# A nanobody against a SEA domain-containing protein of Diploscapter pachys

The target was a SEA domain-containing protein from Diploscapter pachys, and the sequence used may represent just one of its domains. The site lay on a face of β-strands flanked by loops.

Target sequence: MGVPIFAALTLTYIYHATLNLPDLPYSHDLRRAGSEEFRKTARSLSTAIYDLIGDLPGEHRIAVNEFRYHQVLGTLVYLDIYAEKHNHEVHQRLHEAVENGKIGNFTLSNEGFVFRVVRGSFHLILLSKHEVYRDFC

Starting nanobody (VHH, 117 residues): QVQLVESGGGLVQSGDSLRLSCTASGRDFSSMVMGWYRQAPGKRRELVADILLSGKGVYADSVKGRFTISRDNTKDTVYLQMNSLKPEDTAVYYCNADDLDYADNYWGKGTQVTVSS

In silico complex, binder last:
């Protein structure tokens, strides 16, 4: 019998990143976080980022926040990487992917790459990939 | 927040040159795509030029070869050099900042450029 389980995770770092995806067509549906197009694209990008940095120590979670259109650069994506520990390799690996011009199946351009680190206390509510009930005494 | 202050507009003759300046304050200028837009009376605001983070300029077809956009990140300032001005260039020129870090967009108050024949 499956029931929802919420796992609370406290992470102390956010990496704010802007990436330029010039070959990703922009659409009204891509802008809408509830759309199938947004969810599929965000999942594919999150997987590619996790493949790049997920072996670094500590827990990591990827949140794709928004796709926007820039009239010169094309599609931009704004995303956060939440982490338990700060690791300078997160920036280094993203920068290398931008210099190589791709991440997963996405083309990257260096004209729209921005990266910033924030320290704090960030609480995430996670669901497992299947629903599991969590009892409280 | 970002504030943008334009200067350098004025009244000139056809064929003259002008240089517009726009100084930004409040946030990291180096993460902004800066641009100049213009709006003539009764018309829509249109792109004149953008300057990317690398310093590469992108221009509207109507100004290519006559206008040059540049930036000085040490002064938080973008420039528009306007050569061979035509009466058709008469407009209010607006500075624009697209802050790629915070996903915010800002506009200046504009500066009037008038080109008489």
């Amino acid at each position: 019998m499956g029931v929802p389980i919420f796992a609370a995770l406290t992470l102390t770092y956010i990496y704010h990143a802007t990436l330029n995806l010039p070959d990703l067509p922009y659409s009204h549906d891509l802008r809408r976080a509830g759309s199938e197009e947004f969810r599929k694209t965000a999942r594919s990008l999150s997987t590619a980022i996790y493949d790049l940095i997920g072996d670094l120590p500590g827990e990591h979670r990827i949140a794709v926040n928004e796709f926007r259109y820039h009239q010169v650069l094309g599609t931009l994506v704004y995303l956060d990487i939440y982490a338990e520990k700060h690791n300078h390799e997160v920036h280094q690996r993203l920068h290398e992917a931008v210099e190589n011009g791709k991440i997963g199946n996405f083309t990257l351009s260096n004209e729209g790459f921005v990266f910033r680190v924030v320290r704090g206390s960030f609480h995430l509510i996670l669901l497992s990939k299947h629903e599991v009930y969590r009892d409280f005494c | 927040q970002v504030q943008l202050v334009e200067s350098g507009g004025g009244l000139v003759q056809s064929g003259d040159s002008l240089r517009l300046s726009c100084t930004a304050s409040g946030r990291d200028f180096s993460s902004m795509v800066m641009g100049w837009y213009r709006q003539a009376p009764g018309k829509r605001r249109e792109l004149v030029a953008d300057i990317l983070l690398s310093g590469k300029g992108v221009y509207a077809d109507s100004v290519k070869g006559r206008f040059t956009i540049s930036r000085d990140n040490t002064k938080d300032t973008v420039y528009l050099q306007m050569n061979s001005l035509k009466p058709e260039d008469t407009a209010v020129y607006y500075c624009n900042a697209d802050d790629l870090d915070y996903a915010d967009n800002y506009w200046g108050k504009g500066t009037q450029v008038t080109v008489s024949s």

Residues were numbered sequentially along each chain, without an antibody numbering scheme. All structures and outcomes were computed, and none was checked by experiment.

In the starting model, the nanobody's CDR2 met the target loops carrying V72, L73 and E111, while framework residue Y37 formed a hydrogen bond to target Q71. CDR3 reached the strand residues T18, R68, Y78, V114 and R116, and S31 of CDR1 also lay against target V114. In each round, a script applied changes to the best design so far, called the parent.

## The loops around target L73 and E111

Round 1 introduced V33→T/L100→Y, and the predicted effect was strongly negative. In the parent, V33 of CDR1 only grazed target H70 and L73, whereas L100 of CDR3 rested on target G112 and made a backbone hydrogen bond to T18. The variant could not be placed on the target with confidence. Tyrosine may have been too bulky, although the more polar threonine could also have contributed.

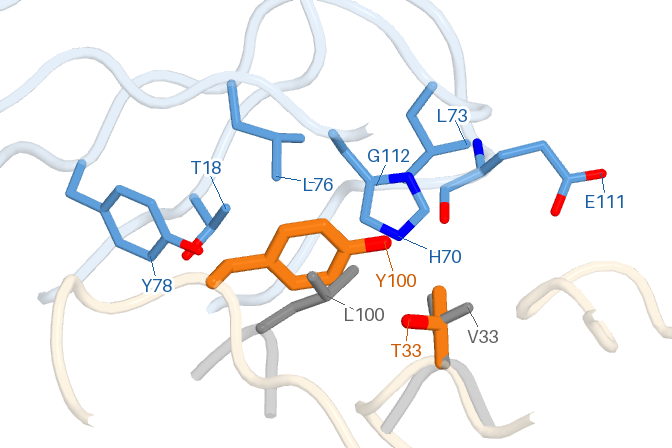
L100→Y/V33→T laid onto the parent's pose near target T18, H70, L73 and G112, with old side chains in gray, new ones in orange and target residues in blue. Dashes in these pictures mark polar contacts in a single prediction; some don't hold up in repeat predictions, and the text doesn't count them.

S54→R, in round 2, was predicted to improve binding. The CDR2 serine had formed a hydrogen bond to target E111. Arginine bonded to that residue through its backbone and lay along both N110 and E111. Binder L53 also gained a backbone hydrogen bond to E111, and L100 came into contact with target L73. A long, positively charged side chain plausibly suited this acidic loop, and the variant became the parent.

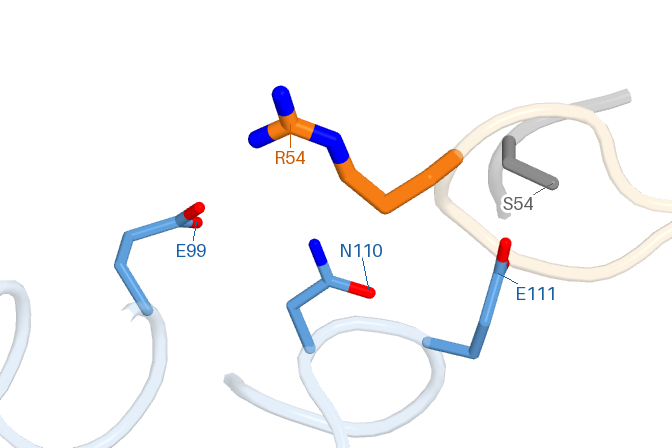
S54→R beside target E99, N110 and E111.

In round 3, L52→Y/D98→G scored far below the new parent. L52 of CDR2 had spanned two target loops, touching V72 and L73 on one and E111 on the other, and D98 of CDR3 had been hydrogen-bonded to target H70. No reliable complex was obtained. Crowding by the aromatic ring and loss of the aspartate's bond were both possible causes.

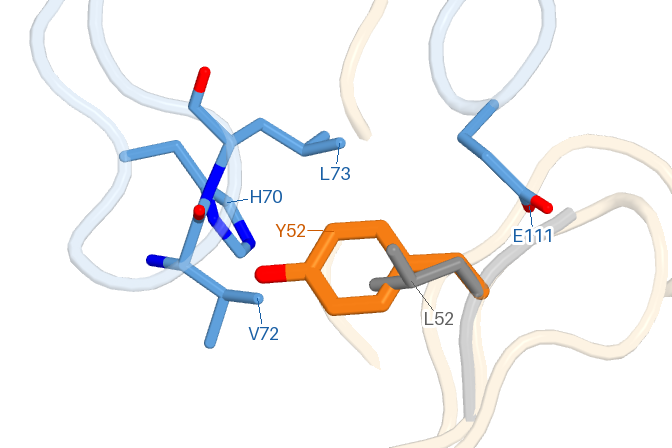
L52→Y laid onto the parent's pose, with target H70, V72, L73 and E111.

## The strand bearing target V114 and R116

Round 4 tested S31→Q/Y102→Q, which was computed to be unfavorable. Glutamine at position 31 kept the serine's contact with target V114, and binder V33 moved against H70. In CDR3, however, Y102 had lain against target R116, which its replacement scarcely reached. Aromatic rings pair well with arginine, so losing that contact was a reasonable, though unisolated, explanation. Neither change was kept.

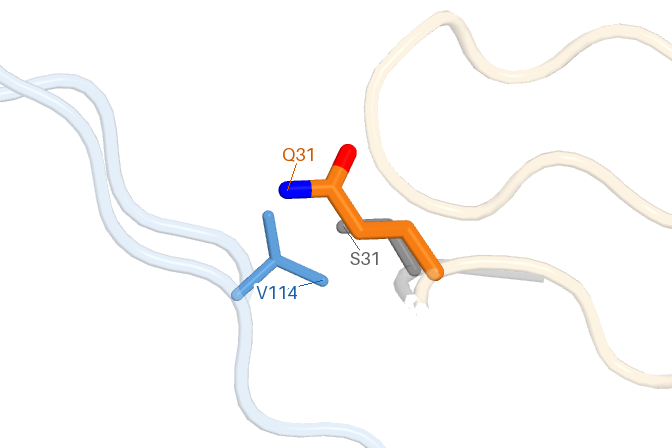
S31→Q next to target V114.

## CDR2 and CDR3 at the target loops

With L52→R/L53→H in round 5, the nanobody was much less likely to bind, by the model, and its position on the target was uncertain. The parent's adjacent CDR2 leucines had together covered target V72, L73, E111 and G112. Although E111 offered a possible partner for arginine, polar side chains were probably a poor match for the hydrocarbon surface of V72 and L73.

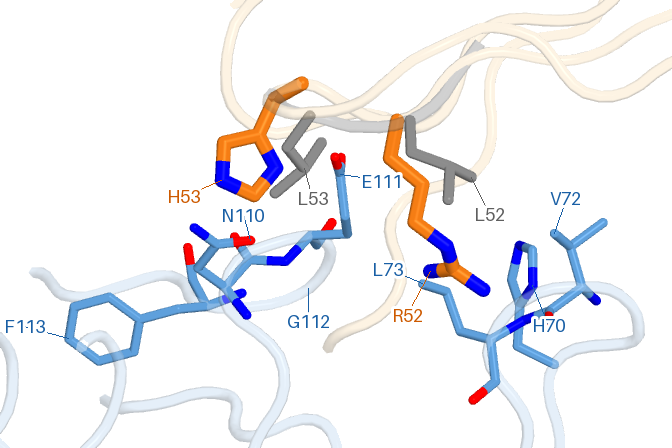
L52→R/L53→H laid onto the parent's pose, among target V72, L73, E111 and G112.

The round 6 pair, G55→K/L100→Q, was predicted to impair binding severely. G55 of CDR2 had been at the margin of target E111. L100 had been more deeply engaged, with its side chain against target L73 and G112 and its backbone bonded to T18 and Y78. The model found no convincing arrangement for the variant. An amide may have been too polar for the leucine's place, or CDR2 may have needed the flexibility of glycine.

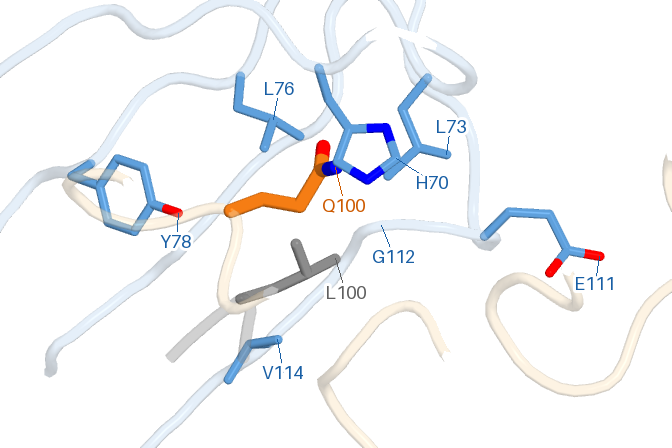
L100→Q laid onto the parent's pose, with target L73, Y78, G112 and V114.

Round 7 made the single change L52→G, with a large negative predicted effect. Glycine left no side chain to reach target V72, L73 or E111, and no dependable binding mode remained. Because nothing else was altered, this round showed directly that the modelled complex was sensitive to position 52, presumably because the leucine filled the space between the loops.

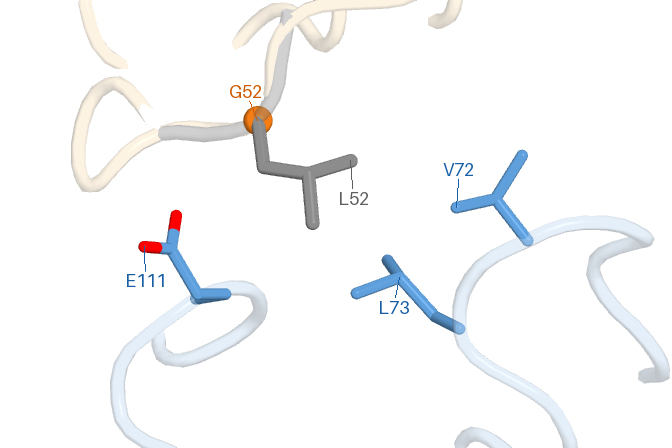
L52→G laid onto the parent's pose, facing target V72, L73 and E111.

L52→Y/G55→Q scored well below the parent in round 8, again without a credible complex. As in round 3, tyrosine replaced the leucine that bridged target V72, L73 and E111, now alongside a change at the glycine bordering E111. The recurrence suggested that the ring fitted poorly, although tyrosine was never tested alone at this position.

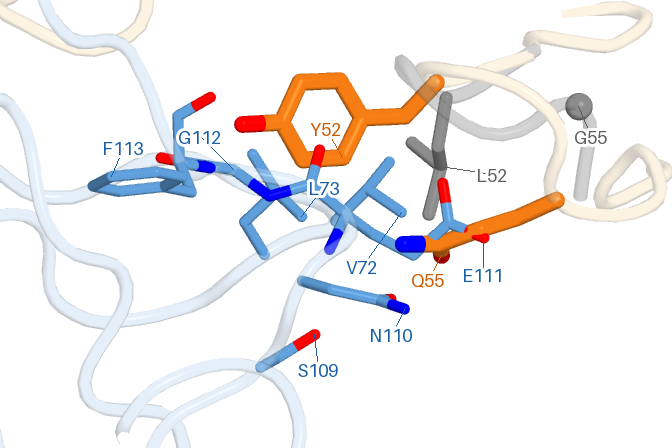
L52→Y/G55→Q laid onto the parent's pose, near target V72, L73 and residues S109 to F113.

In round 9, L53→E/L100→G was computed to be highly unfavorable. Both leucines had touched target G112, with L53 also against E111 and L100 against L73. The variant's placement was unresolved, but it would have put an acid near E111 while deleting a hydrophobic side chain. Charge repulsion, an unfilled gap or both could have been responsible.

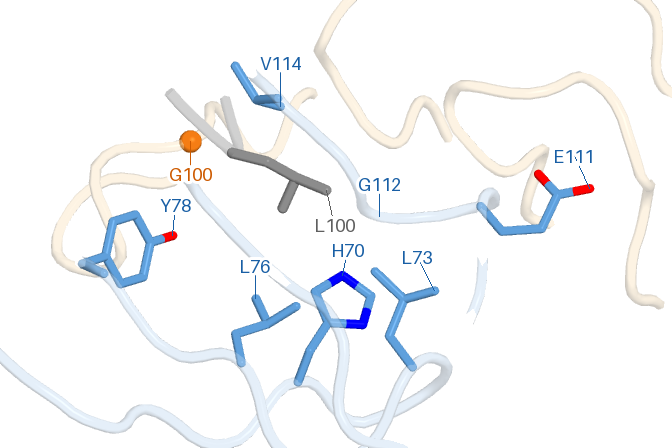
L100→G laid onto the parent's pose, with target L73, Y78, E111 and G112.

Round 10 combined S31→R/L52→I, and the variant was far less likely to bind, by the model. The parent's contacts, from S31 to target V114 and from L52 to the two loops, gave way to an uncertain pose. Isoleucine matches leucine in size but branches closer to the backbone, so shape may have mattered. Alternatively, the new arginine may have been repelled by target R116.

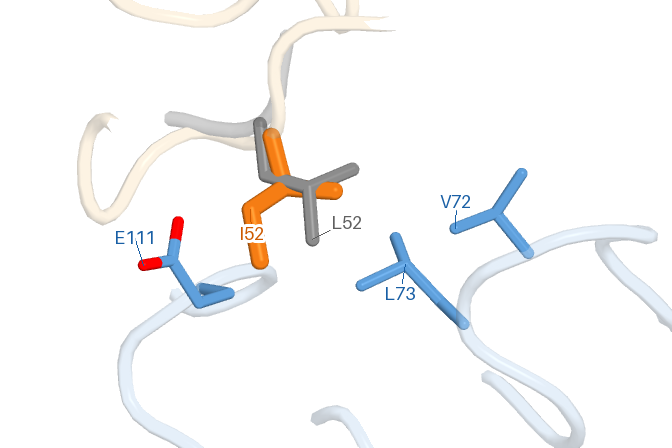
L52→I laid onto the parent's pose, beside target V72, L73 and E111.

L100→W, alone in round 11, was predicted to impair binding greatly. The leucine had fitted against target L73 and G112 with its backbone held by T18 and Y78, whereas the tryptophan variant had no trustworthy pose. Hydrophobicity was evidently insufficient. Together with the paired tyrosine, glutamine and glycine variants, this pointed to a space suited to a medium-sized aliphatic group.

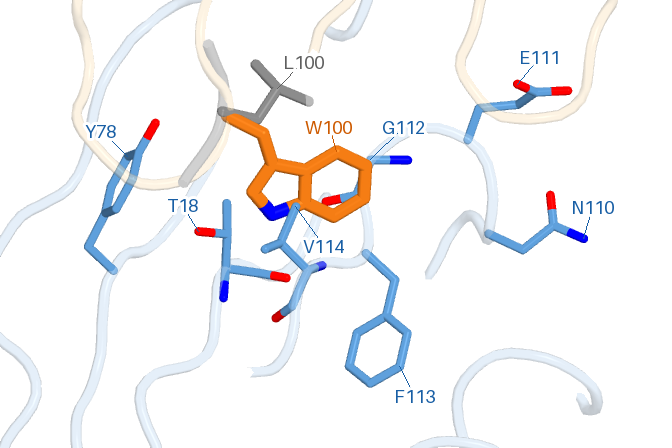
L100→W laid onto the parent's pose, near target T18, Y78 and residues N110 to V114.

For R54→N/V58→T in round 12, the predicted effect was sharply negative, and the model could not settle on a complex. Asparagine lacked the reach and charge of the arginine lying along target N110 and E111, while threonine put a hydroxyl where V58 of CDR2 had met target V72. Since the starting design had tolerated serine at position 54, loss of arginine seemed an incomplete explanation.

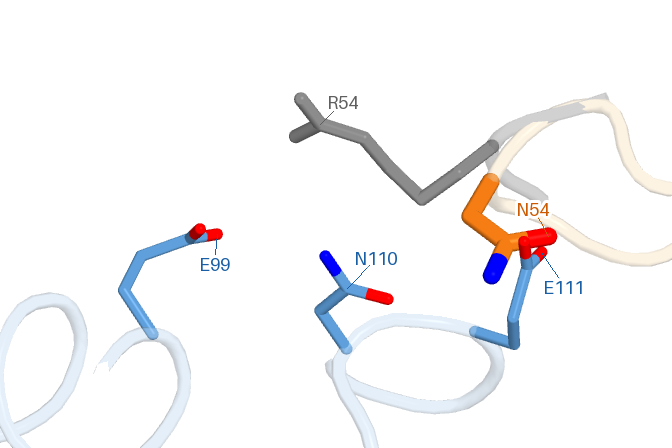
R54→N laid onto the parent's pose, with target E99, N110 and E111.

## Target H70 to V72 and the neighboring strands

The round 13 variant, S31→N/D50→V, scored above the parent and replaced it. Both new residues kept the previous partners, N31 against target V114 and V50 of CDR2 against V72. Binder D98 added packing against target H70, while L100 lost its contact with L73 and its backbone bond to Y78. Exchanging a carboxylate for a hydrophobic group beside V72 probably lowered the cost of burying that surface, but the changes were not separated.

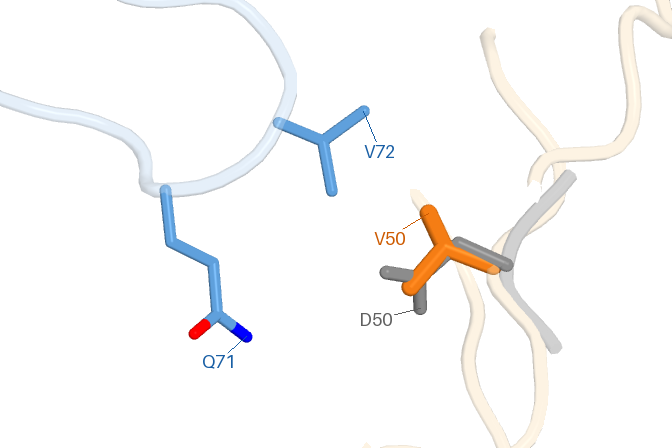
D50→V beside target Q71 and V72.

Round 14 brought D98→N/D101→F into CDR3 and was computed to be favorable. N98 stayed against target H70 without the aspartate's hydrogen bond. D101 had made a salt bridge with target R116, bonded to H16 and touched V114; phenylalanine instead lay across H16, R116 and V118. Binder N31 traded its V114 contact for a hydrogen bond to R116, and V33 and V50 closed on H70. Contacts from binder Y37 to target Q71 and from L52 to V72 were lost. Broad aromatic packing may have outweighed the polar bonds given up, and both changes were carried forward.

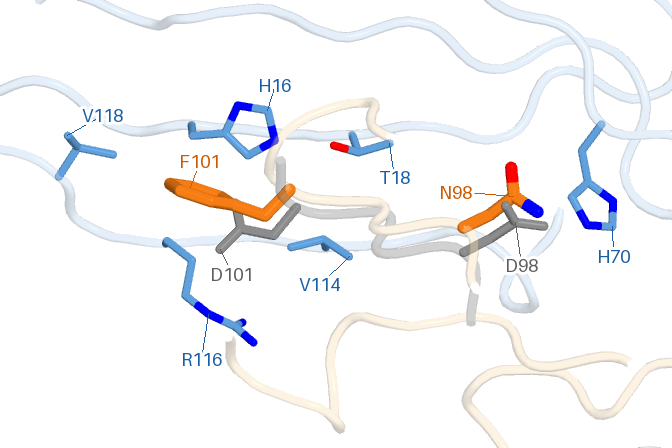
D101→F/D98→N with target H16, H70, R116 and V118.

In round 15, N31→I/K56→R made the design more likely to bind, by the model, and it became the parent. Isoleucine gave up the hydrogen bond to target R116 but packed against both that residue and V114. In CDR2, K56 had merely rested on target E111, whereas arginine formed a salt bridge with it. Binder L100 lost a contact with target L76. The added hydrophobic cover and the new charge pair were each plausible sources of the gain.

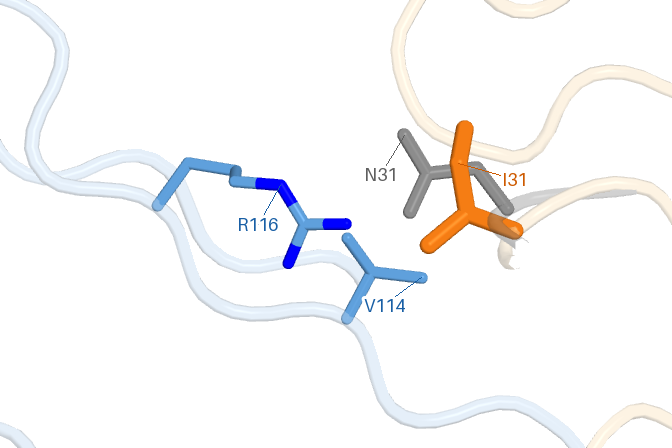
N31→I against target V114 and R116.

R54→S/F101→W, in round 16, scored far below the parent and was discarded. In this parent, R54 had formed a salt bridge with target E99 on a helix, besides lying along N110 and E111. Serine offered only a hydrogen bond to E111. Tryptophan kept the phenylalanine's partners, target H16, R116 and V118, while binder L100 regained L76 and framework L47 lost Q71. The missing arginine was the likelier cause, consistent with round 2, although a cost from the larger ring could not be excluded.

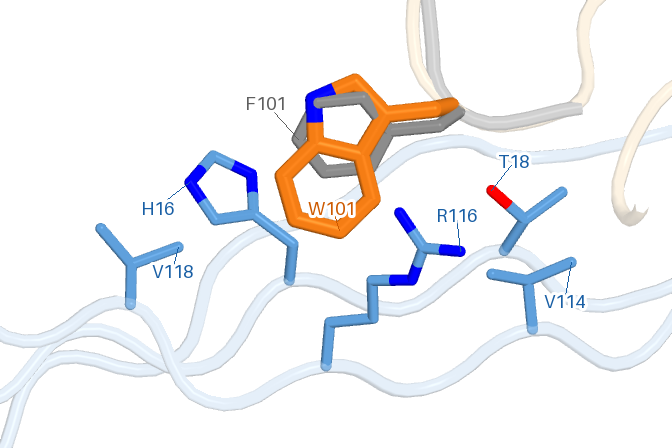
F101→W over target H16, V114, R116 and V118.

## The resulting interface

The round 15 design was the best overall. It scored far above the starting nanobody, had a confidently predicted interface, and carried S31→I/D50→V/S54→R/K56→R/D98→N/D101→F.

Final sequence: QVQLVESGGGLVQSGDSLRLSCTASGRDFSIMVMGWYRQAPGKRRELVAVILLRGRGVYADSVKGRFTISRDNTKDTVYLQMNSLKPEDTAVYYCNANDLFYADNYWGKGTQVTVSS

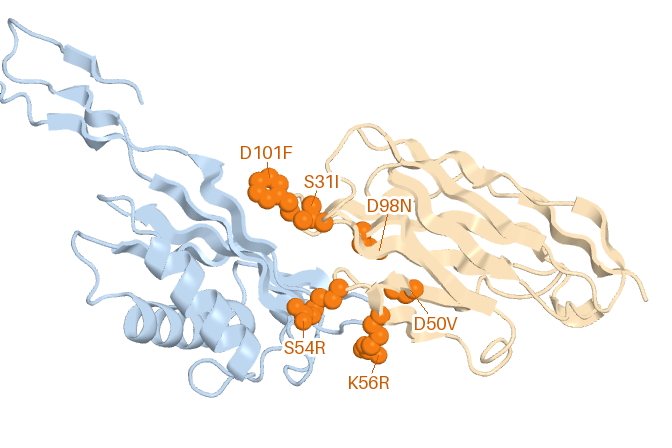
The final complex, with the target in pale blue, the nanobody in pale orange and side chains that differ from the start as orange spheres.

The predictions favored a hydrophobic center built on binder L52, between target V72, L73 and E111, and L100, against G112 and V114 with its backbone bonded to T18. Every variant that replaced either leucine fared much worse, although only L52→G and L100→W were tested alone. Valines at binder positions 33, 50 and 58 covered target H70 and V72, with N98 also against H70.

At the acidic edge, the model favored arginine at binder position 54, reaching target E99 and E111, and at 56, pairing with E111. On the strands, it favored nonpolar cover, with I31 over target V114 and R116 and F101 over H16, R116 and V118, while D28 of CDR1 supplied a salt bridge to R116. Apart from R54, these preferences rested on paired changes.

The predictions argued against removing or enlarging the central leucines and against shortening R54. More tentatively, they disfavored polar replacements facing target V72 and L73, an acid beside E111, and loss of the ring at binder position 102.